# Nanobody variants against a Priestia DUF2564 family protein

The target was a DUF2564 family protein from Priestia.

Target sequence: MNSYTHIKEALQLAEQAVYQGQMNLDAANFQKAQMHLNMVQQQINEQKEAASGDKELRRMEEHLRHLREAQQAIQQNF

Starting nanobody, numbered sequentially along the chain: QVQLVETGGGLVQPGGSLRLSCTASGFTPEDDAMNWVRQAPGKGLEWLSGISIITGTAYYVDSVKGRFTISRDNAKNTLYLQMNSLQPDDTAVYFCARSHWFPPLNIADMDYWGQGTQVTVSS

This is the structural model for those sequences.
Amino acid sequence: MNSYTHIKEALQLAEQAVYQGQMNLDAANFQKAQMHLNMVQQQINEQKEAASGDKELRRMEEHLRHLREAQQAIQQNF
Amino acid sequence: QVQLVETGGGLVQPGGSLRLSCTASGFTPEDDAMNWVRQAPGKGLEWLSGISIITGTAYYVDSVKGRFTISRDNAKNTLYLQMNSLQPDDTAVYFCARSHWFPPLNIADMDYWGQGTQVTVSS
């Protein structure tokens, strides 16, 4: 079953972008990470409209929340 | 009770290889991010590599990218670090460590540590 493949792929890109911003602090990397985080949020929201209450989807939401926290920590250095 | 035990360290010649193991008990690797951290003589802690639980993605600091490979075996609750092309600068105590999420915000996000295993690269 291929239920959340596109969200996991988007989450992987967001995770990579946040990590890159931690390693190489610059505005372009920060903005790229923001874009990916927003895309993951949108895809999760769409999936929740189609199916709610799923444990795997909740886990991905929690991970997205952590990535936003890590991104905010980077922002304190600008 | 969470326990992490590193094994596989030793003495190796430059250019050699070692595989480190970290056996975990008291939690499953799927629940947390697992990391490798080292401390060279007279230096601070250096994060090397980690695996994200959600994405399964491995990450590496630039100095080891291409030489080291992190992997895990969930059936054995074991994390591995395959180290190739070892050089004297890789001499250190190597620790495995757990963080709640990946990427960790800093070293302080590591809540459990192993005792470490010594790796010495010398001719």
């Amino acid at each position: 079953m291929n239920s959340y493949t596109h969200i996991k792929e988007a989450l992987q890109l967001a995770e990579q972008a946040v990590y890159q911003g931690q390693m190489n602090l610059d505005a372009a990397n920060f903005q790229k990470a923001q874009m990916h985080l927003n895309m993951v949020q949108q895809q999760i929201n769409e999936q929740k409209e189609a199916a709610s209450g799923d444990k795997e989807l909740r886990r991905m939401e929690e991970h997205l929340r952590h990535l936003r926290e890590a991104q905010q920590a980077i922002q304190q250095n600008f | 009770q969470v326990q992490l035990v590193e094994t596989g360290g030793g003495l190796v010649q430059p250019g050699g290889s070692l595989r480190l193991s970290c056996t975990a008990s008291g939690f499953t690797p799927e629940d947390d991010a697992m990391n490798w951290v080292r401390q060279a003589p007279g230096k601070g802690l250096e994060w090397l590599s980690g695996i994200s639980i959600i994405t399964g993605t491995a990450y590496y600091v630039d100095s080891v990218k291409g030489r080291f490979t992190i992997s895990r075996d969930n059936a054995k609750n074991t994390l591995y670090l395959q180290m190739n092309s070892l050089q004297p600068d890789d001499t250190a105590v190597y620790f495995c460590a757990r963080s709640h999420w990946f990427p960790p915000l800093n070293i302080a996000d590591m809540d459990y540590w192993g005792q470490g295993t010594q790796v010495t690269v010398s001719s």

All structures were computed, as was every verdict on whether a swap strengthened, weakened or maintained binding; nothing was measured.

## Round 1: S52K+T57Y

Two small hydroxyl residues in the binder's CDR2 became a lysine and a tyrosine. The starting design could not be placed reliably on the target, so their original contacts were unknown. The pair came out behind the start in the prediction. It had no dependable pose either, leaving the drop without a structural explanation.

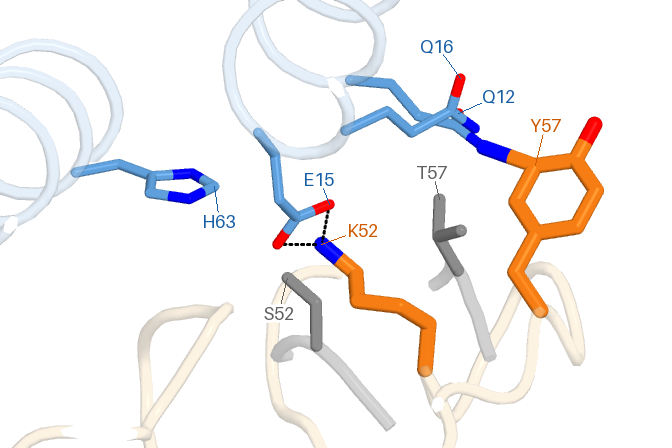
Binder swaps S52K+T57Y with target Q12, E15, Q16 and H63; old side chains are gray, new ones orange and target residues blue. The close-ups each come from a single predicted structure, whose polar contacts are dashed; a bond that most other predictions lack is treated as absent in the text.

## Round 2: Y59R+W101Y

Arginine replaced Y59 in CDR2, and tyrosine replaced the larger W101 in CDR3, neither of which had known partners. The prediction put this variant about level with the start, which remained the best design so far. Its placement was still uncertain, so the tie said little about either position.

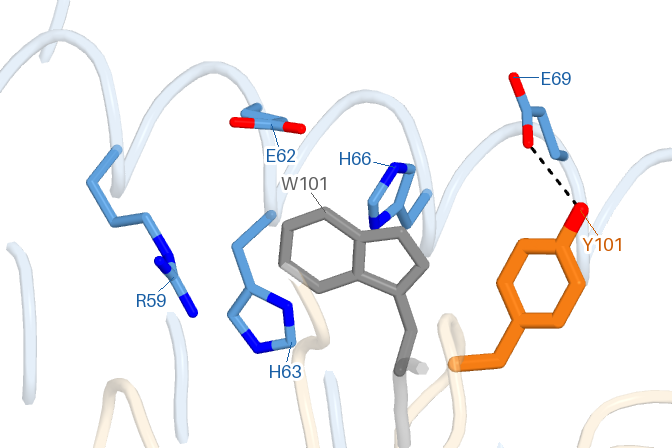
Binder swap W101Y with target R59, E62, H63, H66 and E69.

## Round 3: T57A+Y59E

These CDR2 swaps removed the hydroxyl of T57 and exchanged the Y59 ring for an acid, again with no original contacts to go on. In the prediction, the variant fell behind the start. No trustworthy pose emerged, and the cost could not be assigned to one swap.

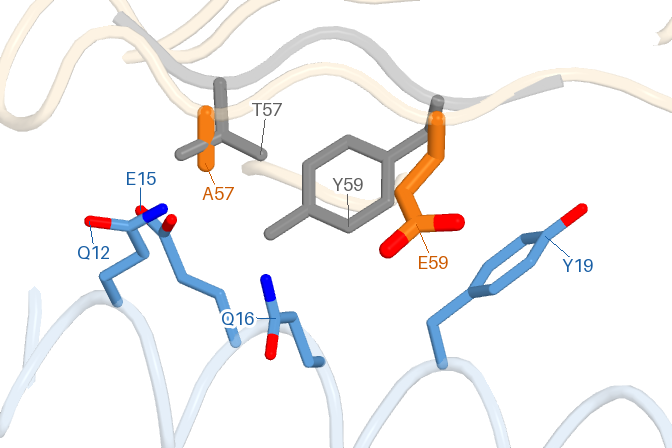
Binder swaps T57A+Y59E with target Q12, E15, Q16 and Y19.

## Round 4: T55A

T55 in CDR2, its partners still undefined, was trimmed to alanine. The design came out roughly even with the start in the prediction, and the swap was not kept. With neither version docked convincingly, this was weak evidence about what the threonine might do in a formed interface.

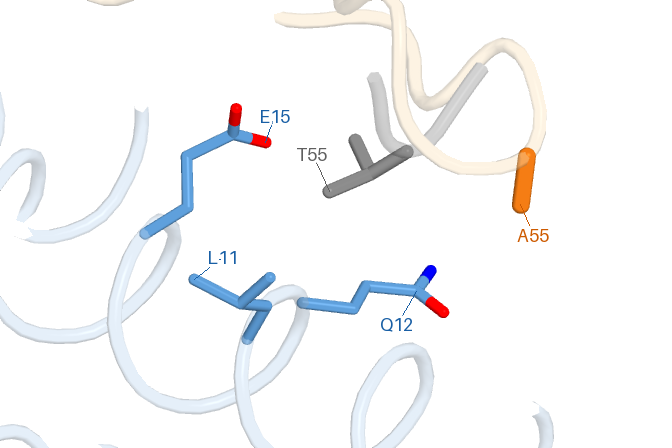
Binder swap T55A with target L11, Q12 and E15.

## Round 5: I54R+F102R

Two hydrophobic residues with no assignable contacts, I54 in CDR2 and F102 in CDR3, both became arginine. This left the variant behind the start in the prediction. Trading nonpolar surface for positive charge may have been unfavorable, but the pose was too uncertain to support that idea.

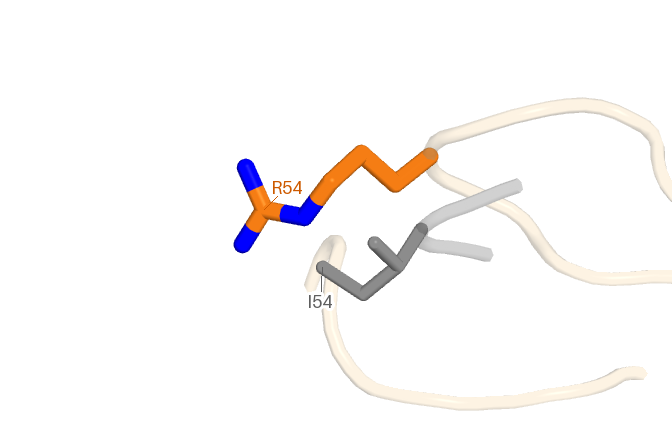
Binder swap I54R, with the old binder laid onto the new pose and no target residue near enough to draw.

## Round 6: T57H

Histidine took the place of T57 in CDR2, whose contacts were unresolved. The prediction showed essentially no change, and the start remained the best design so far. The histidine could be located, however: it hydrogen-bonded to target Q12 and Q16 and lay against Q12. An imidazole is a reasonable partner for glutamine amides, but these contacts brought no evident advantage.

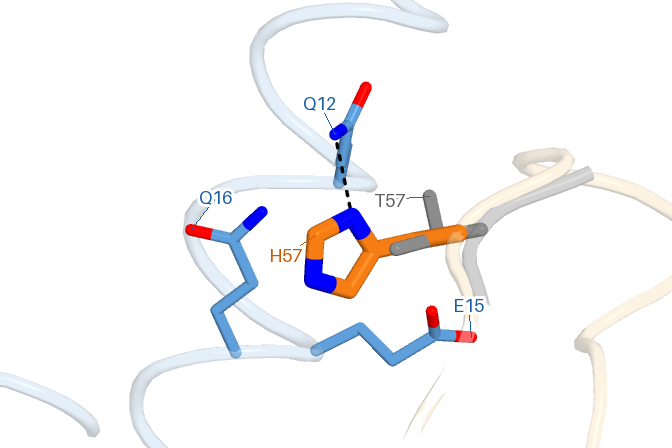
Binder swap T57H with target Q12, E15 and Q16.

## Round 7: T57S+Y59W

In CDR2, T57 lost its methyl group and Y59 grew into tryptophan; neither had established contacts in the start. The pair came out ahead in the prediction and became the best design so far.

S57 hydrogen-bonded to target E15, while W59 rested on target Q16 and Y19. A small hydroxyl suits a carboxylate, and a broad ring can cover a helix surface, so either swap could have helped.

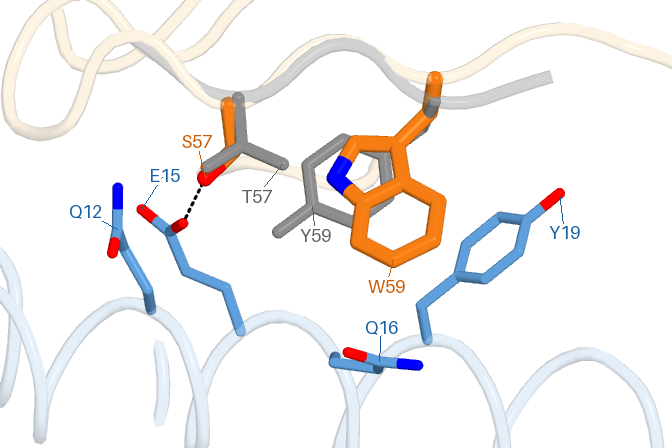
Binder swaps T57S+Y59W with target Q12, E15, Q16 and Y19.

## Round 8: P29N+S52P

P29 in CDR1, which only grazed target R59, became asparagine, and S52 in CDR2, which hydrogen-bonded to target E15, became proline. The prediction placed the variant far behind the round 7 design.

It no longer docked reliably. Proline has no hydroxyl to offer target E15 and restricts the backbone, making S52P a plausible cause, although removing the CDR1 proline could also have mattered.

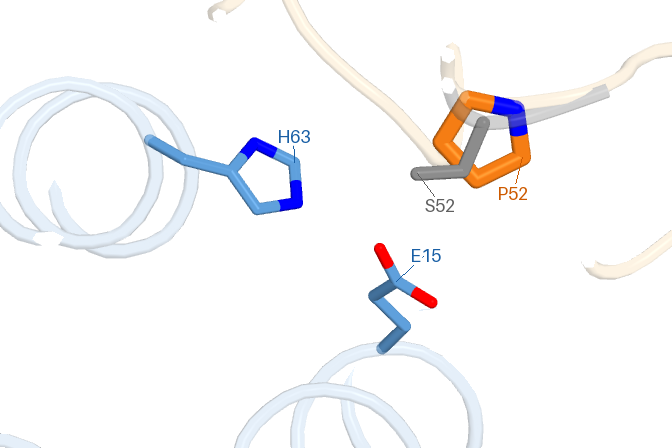
Binder swap S52P with target E15 and H63, the variant laid onto the earlier design's pose.

## Round 9: W59Y+W101N+P103A

W59, which had lain against target Q16 and Y19, returned to tyrosine. In CDR3, asparagine replaced W101, which had covered target H66 and A70, and alanine replaced P103, which had rested on target Y19. Together they came out far ahead in the prediction, and all three were carried forward.

Y59 packed against target E15, Q16 and Y19 and hydrogen-bonded to E15, while binder S57 lost its own bond to that glutamate. N101 still met target H66, and A103 just brushed target Q22. Target Y19 also gained a hydrogen bond from the backbone of binder Y60 and contact with binder F102. Smaller side chains may have let the binder seat better, but no single swap could be credited.

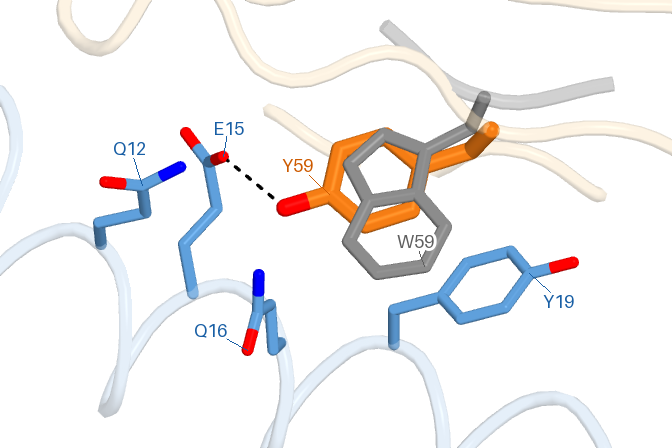
Binder swap W59Y with target Q12, E15, Q16 and Y19.

## Round 10: Y59F

This swap removed only the hydroxyl of binder Y59, a residue that had hydrogen-bonded to target E15 and lain across E15, Q16 and Y19. Phenylalanine moved ahead in the prediction, giving a new best design so far.

The ring kept the same packing partners, and binder S57 regained its hydrogen bond to target E15. The tyrosine and serine hydroxyls may have been competing for the glutamate. If so, phenylalanine supplied the useful packing while leaving the polar interaction to serine.

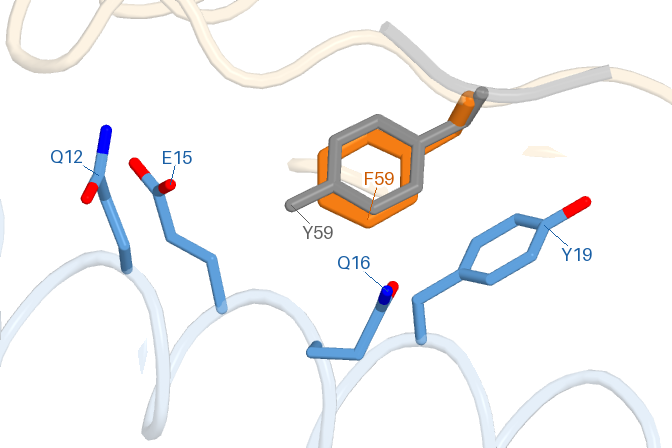
Binder swap Y59F with target Q12, E15, Q16 and Y19.

## Round 11: T55I

Isoleucine replaced T55 in CDR2. The threonine had nestled against target L11, Q12 and E15, with a backbone hydrogen bond to Q12 and another hydrogen bond to E15. In the prediction, the swap landed far behind the round 10 design.

I55 kept the packing and even reached target K8, but both hydrogen bonds disappeared, as did the contact between binder N101 and target H66. Extra hydrocarbon apparently could not replace a compact polar fit. Alanine had made little difference in round 4, perhaps because that design had no settled interface to lose.

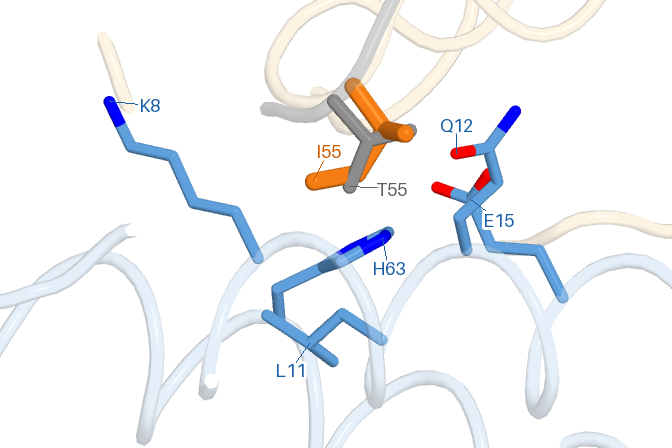
Binder swap T55I with target K8, L11, Q12, E15 and H63.

## Round 12: S57D

Binder S57, a hydrogen-bond partner of target E15, became aspartate. The variant came out far behind the best design so far in the prediction.

D57 leaned on target Q12 and brought its negative charge close to target E15. Turning a hydrogen bond into repulsion between carboxylates was the likely cause.

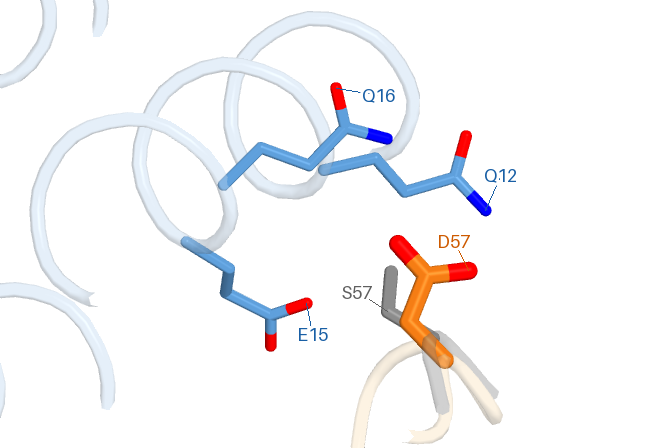
Binder swap S57D with target Q12, E15 and Q16.

## Round 13: F59N+F102W

F59, which had spanned target E15, Q16 and Y19, became asparagine. F102 in CDR3, which had pressed against target E15 and made a backbone hydrogen bond to target Q22, became tryptophan. The prediction left this pair far behind.

N59 retained only target Y19. W102 touched target E15 and L67 but lacked the bond to Q22, and binder N101 came away from target H66. Lost coverage at position 59 and a CDR3 displaced by the larger ring were both plausible, and could not be separated.

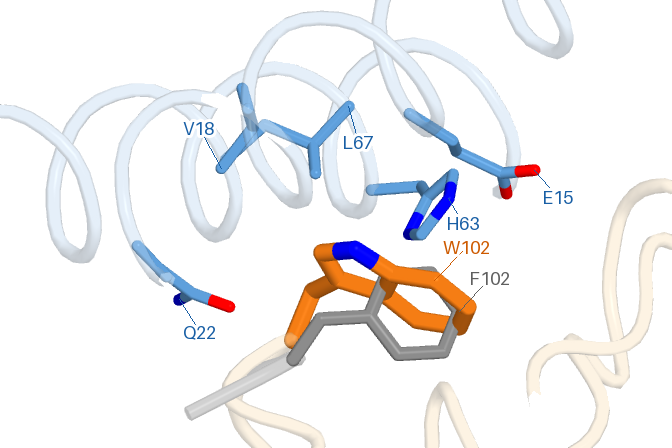
Binder swap F102W with target E15, V18, Q22, H63 and L67.

## Round 14: T55R

Arginine went in for binder T55, which had sat against target L11, Q12 and E15 and hydrogen-bonded to the latter two. The design finished far behind in the prediction.

No reliable pose remained. Although a positive charge might seem a good match for target E15, arginine was probably too long for the space threonine had occupied, though there were no contacts to confirm this.

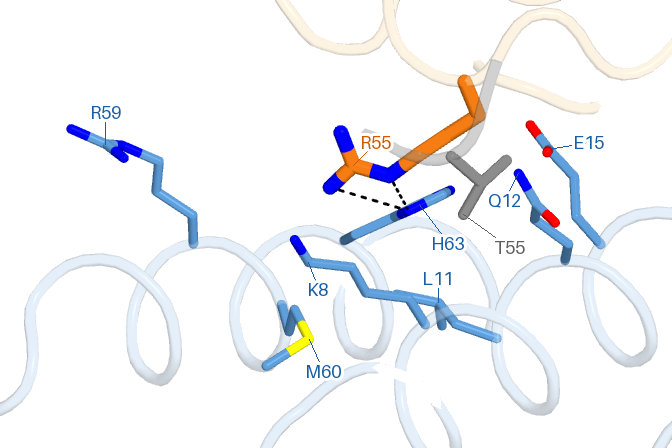
Binder swap T55R with target K8, L11, Q12, E15, R59, M60 and H63.

## Round 15: F59Y+H100P

F59, lying on target E15, Q16 and Y19, regained a hydroxyl, and H100 in CDR3, lying on target H66, became proline. The combination came out behind the best design so far in the prediction.

Y59 kept the packing and bonded to target E15, while binder S57 switched from E15 to target Q12. P100 made a backbone hydrogen bond to target H66, and binder F102 and L105 picked up target L67 and M23, respectively. The switch at S57 fitted the competition proposed in round 10. Tyrosine alone might have explained the drop, so the effect of proline stayed unclear.

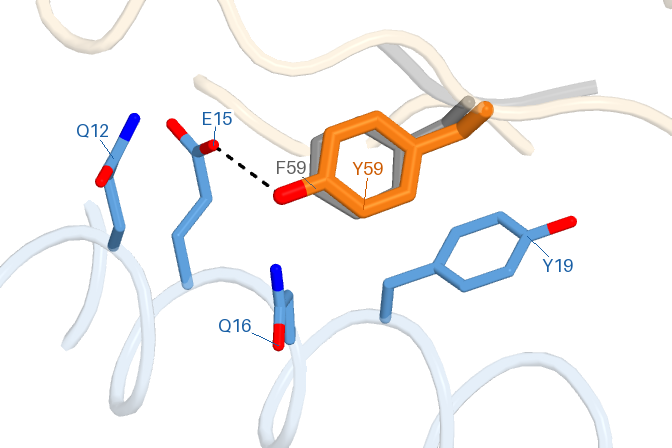
Binder swap F59Y with target Q12, E15, Q16 and Y19.

## Round 16: D32Y+F59Y

Tyrosine replaced both D32 in CDR1 and F59 in CDR2. D32 had formed a salt bridge with target R59 and had both hydrogen-bonded to and packed against target H63 and H66; F59 had covered target E15, Q16 and Y19. In the prediction, this variant fell far behind.

Y32 found no stable partner, and binder D31 lost its backbone bond to target R59. Y59 again bonded to target E15, with binder S57 moving to target Q12. The drop exceeded the gap between tyrosine and phenylalanine in round 10, suggesting that losing the aspartate's polar network carried a cost of its own.

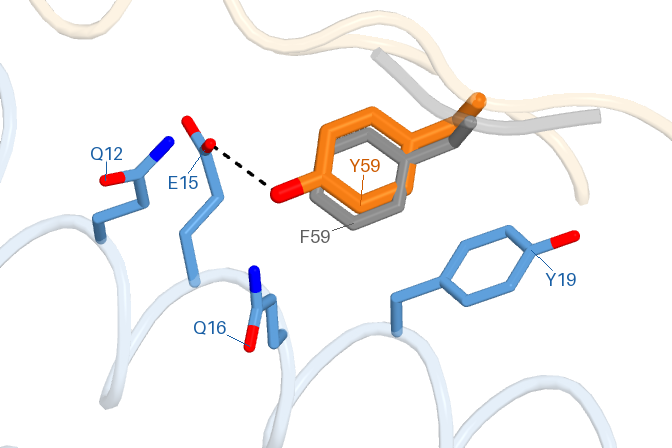
Binder swap F59Y alongside target Q12, E15, Q16 and Y19.

## Round 17: E30D

E30 in CDR1, which had only skimmed target R59, E62 and H66, was shortened by a methylene. The prediction put the aspartate behind the best design so far.

D30 sat close to the similarly charged target E62. Binder H100 lost contact with target H66, while binder F102 gained target L67. The shorter side chain may have been less able to steer its charge away from the target's glutamate.

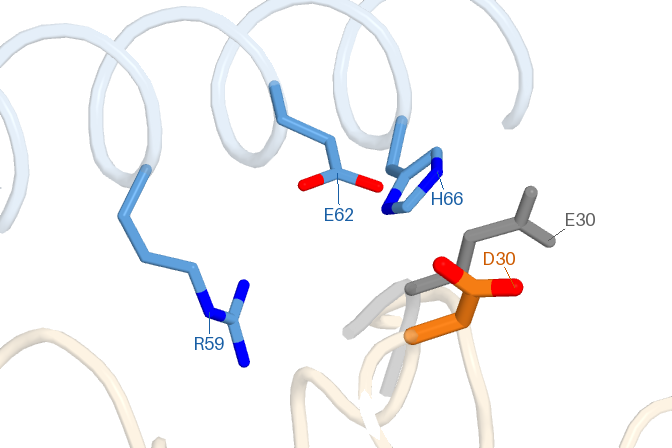
Binder swap E30D with target R59, E62 and H66.

## Round 18: S52G+F59W

Glycine replaced binder S52, which had hydrogen-bonded to target E15, and tryptophan replaced F59 over target E15, Q16 and Y19. These swaps came out far behind in the prediction.

The binder could no longer be placed with confidence. Tryptophan had been compatible with a defined pose in round 7, so suspicion fell on the missing hydroxyl and added flexibility of glycine. That earlier design had a different CDR3, however, and S52 was never changed alone.

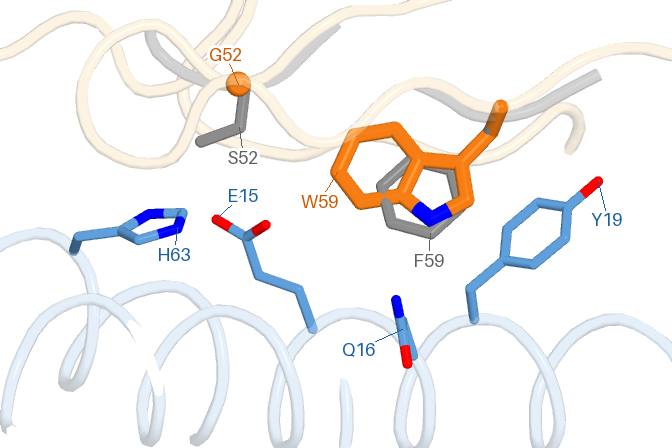
Binder swaps S52G+F59W with target E15, Q16, Y19 and H63.

## Round 19: F59M

The binder's F59 ring, in contact with target E15, Q16 and Y19, was exchanged for a flexible methionine. The variant ended up behind the best design so far in the prediction.

M59 held on to target Q16 and Y19 but no longer covered E15, and binder H100 gained a hydrogen bond to target H66. A flat, rigid ring probably fitted this stretch of helix better than a chain of similar hydrophobicity.

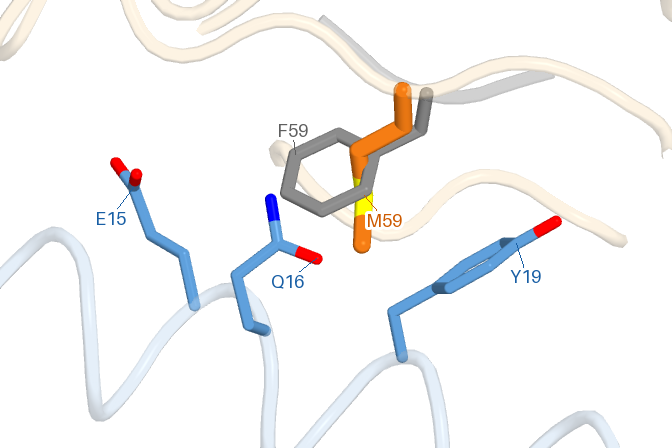
Binder swap F59M with target E15, Q16 and Y19.

## The best design overall

The round 10 design was the best of the series and came out far ahead of the start in the prediction. It carried T57S+Y59F+W101N+P103A, and its interface was modelled with moderate confidence.

Final sequence: QVQLVETGGGLVQPGGSLRLSCTASGFTPEDDAMNWVRQAPGKGLEWLSGISIITGSAFYVDSVKGRFTISRDNAKNTLYLQMNSLQPDDTAVYFCARSHNFAPLNIADMDYWGQGTQVTVSS

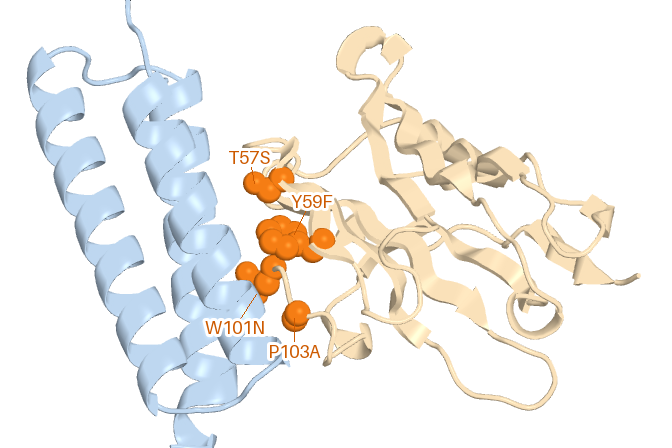
The whole final complex, with the target pale blue, the binder pale orange and the side chains that differ from the start as orange spheres.

## What this target wants from a binder

The predictions favored small, neutral hydrogen-bond donors around target E15, supplied by binder S52, T55 and S57. At binder position 59 they favored phenylalanine, which covered target E15, Q16 and Y19 and beat both tyrosine and methionine in direct comparisons. Framework residues helped enclose target Y19, W47 by packing and Y60 through its backbone.

At target R59, H63 and H66, the preferred designs offered an aspartate at binder position 32. It was supported by backbone bonds from binder P29 and D31 and by packing from I54, H100 and N101. Farther along CDR3, F102, P104 and L105 provided nonpolar contact with target E15, M23 and Q22, respectively. The smaller N101 and A103 were favored only as part of a combined swap.

The predictions argued against bulky residues at binder position 55, an acid at 57 and a shortened acid at 30. Replacing S52 or D32 also looked costly, though that evidence came from paired swaps. Several variants gained contacts and still fell behind, so preserving the compact polar fit around target E15 appeared to matter more for predicted binding than touching more of the target.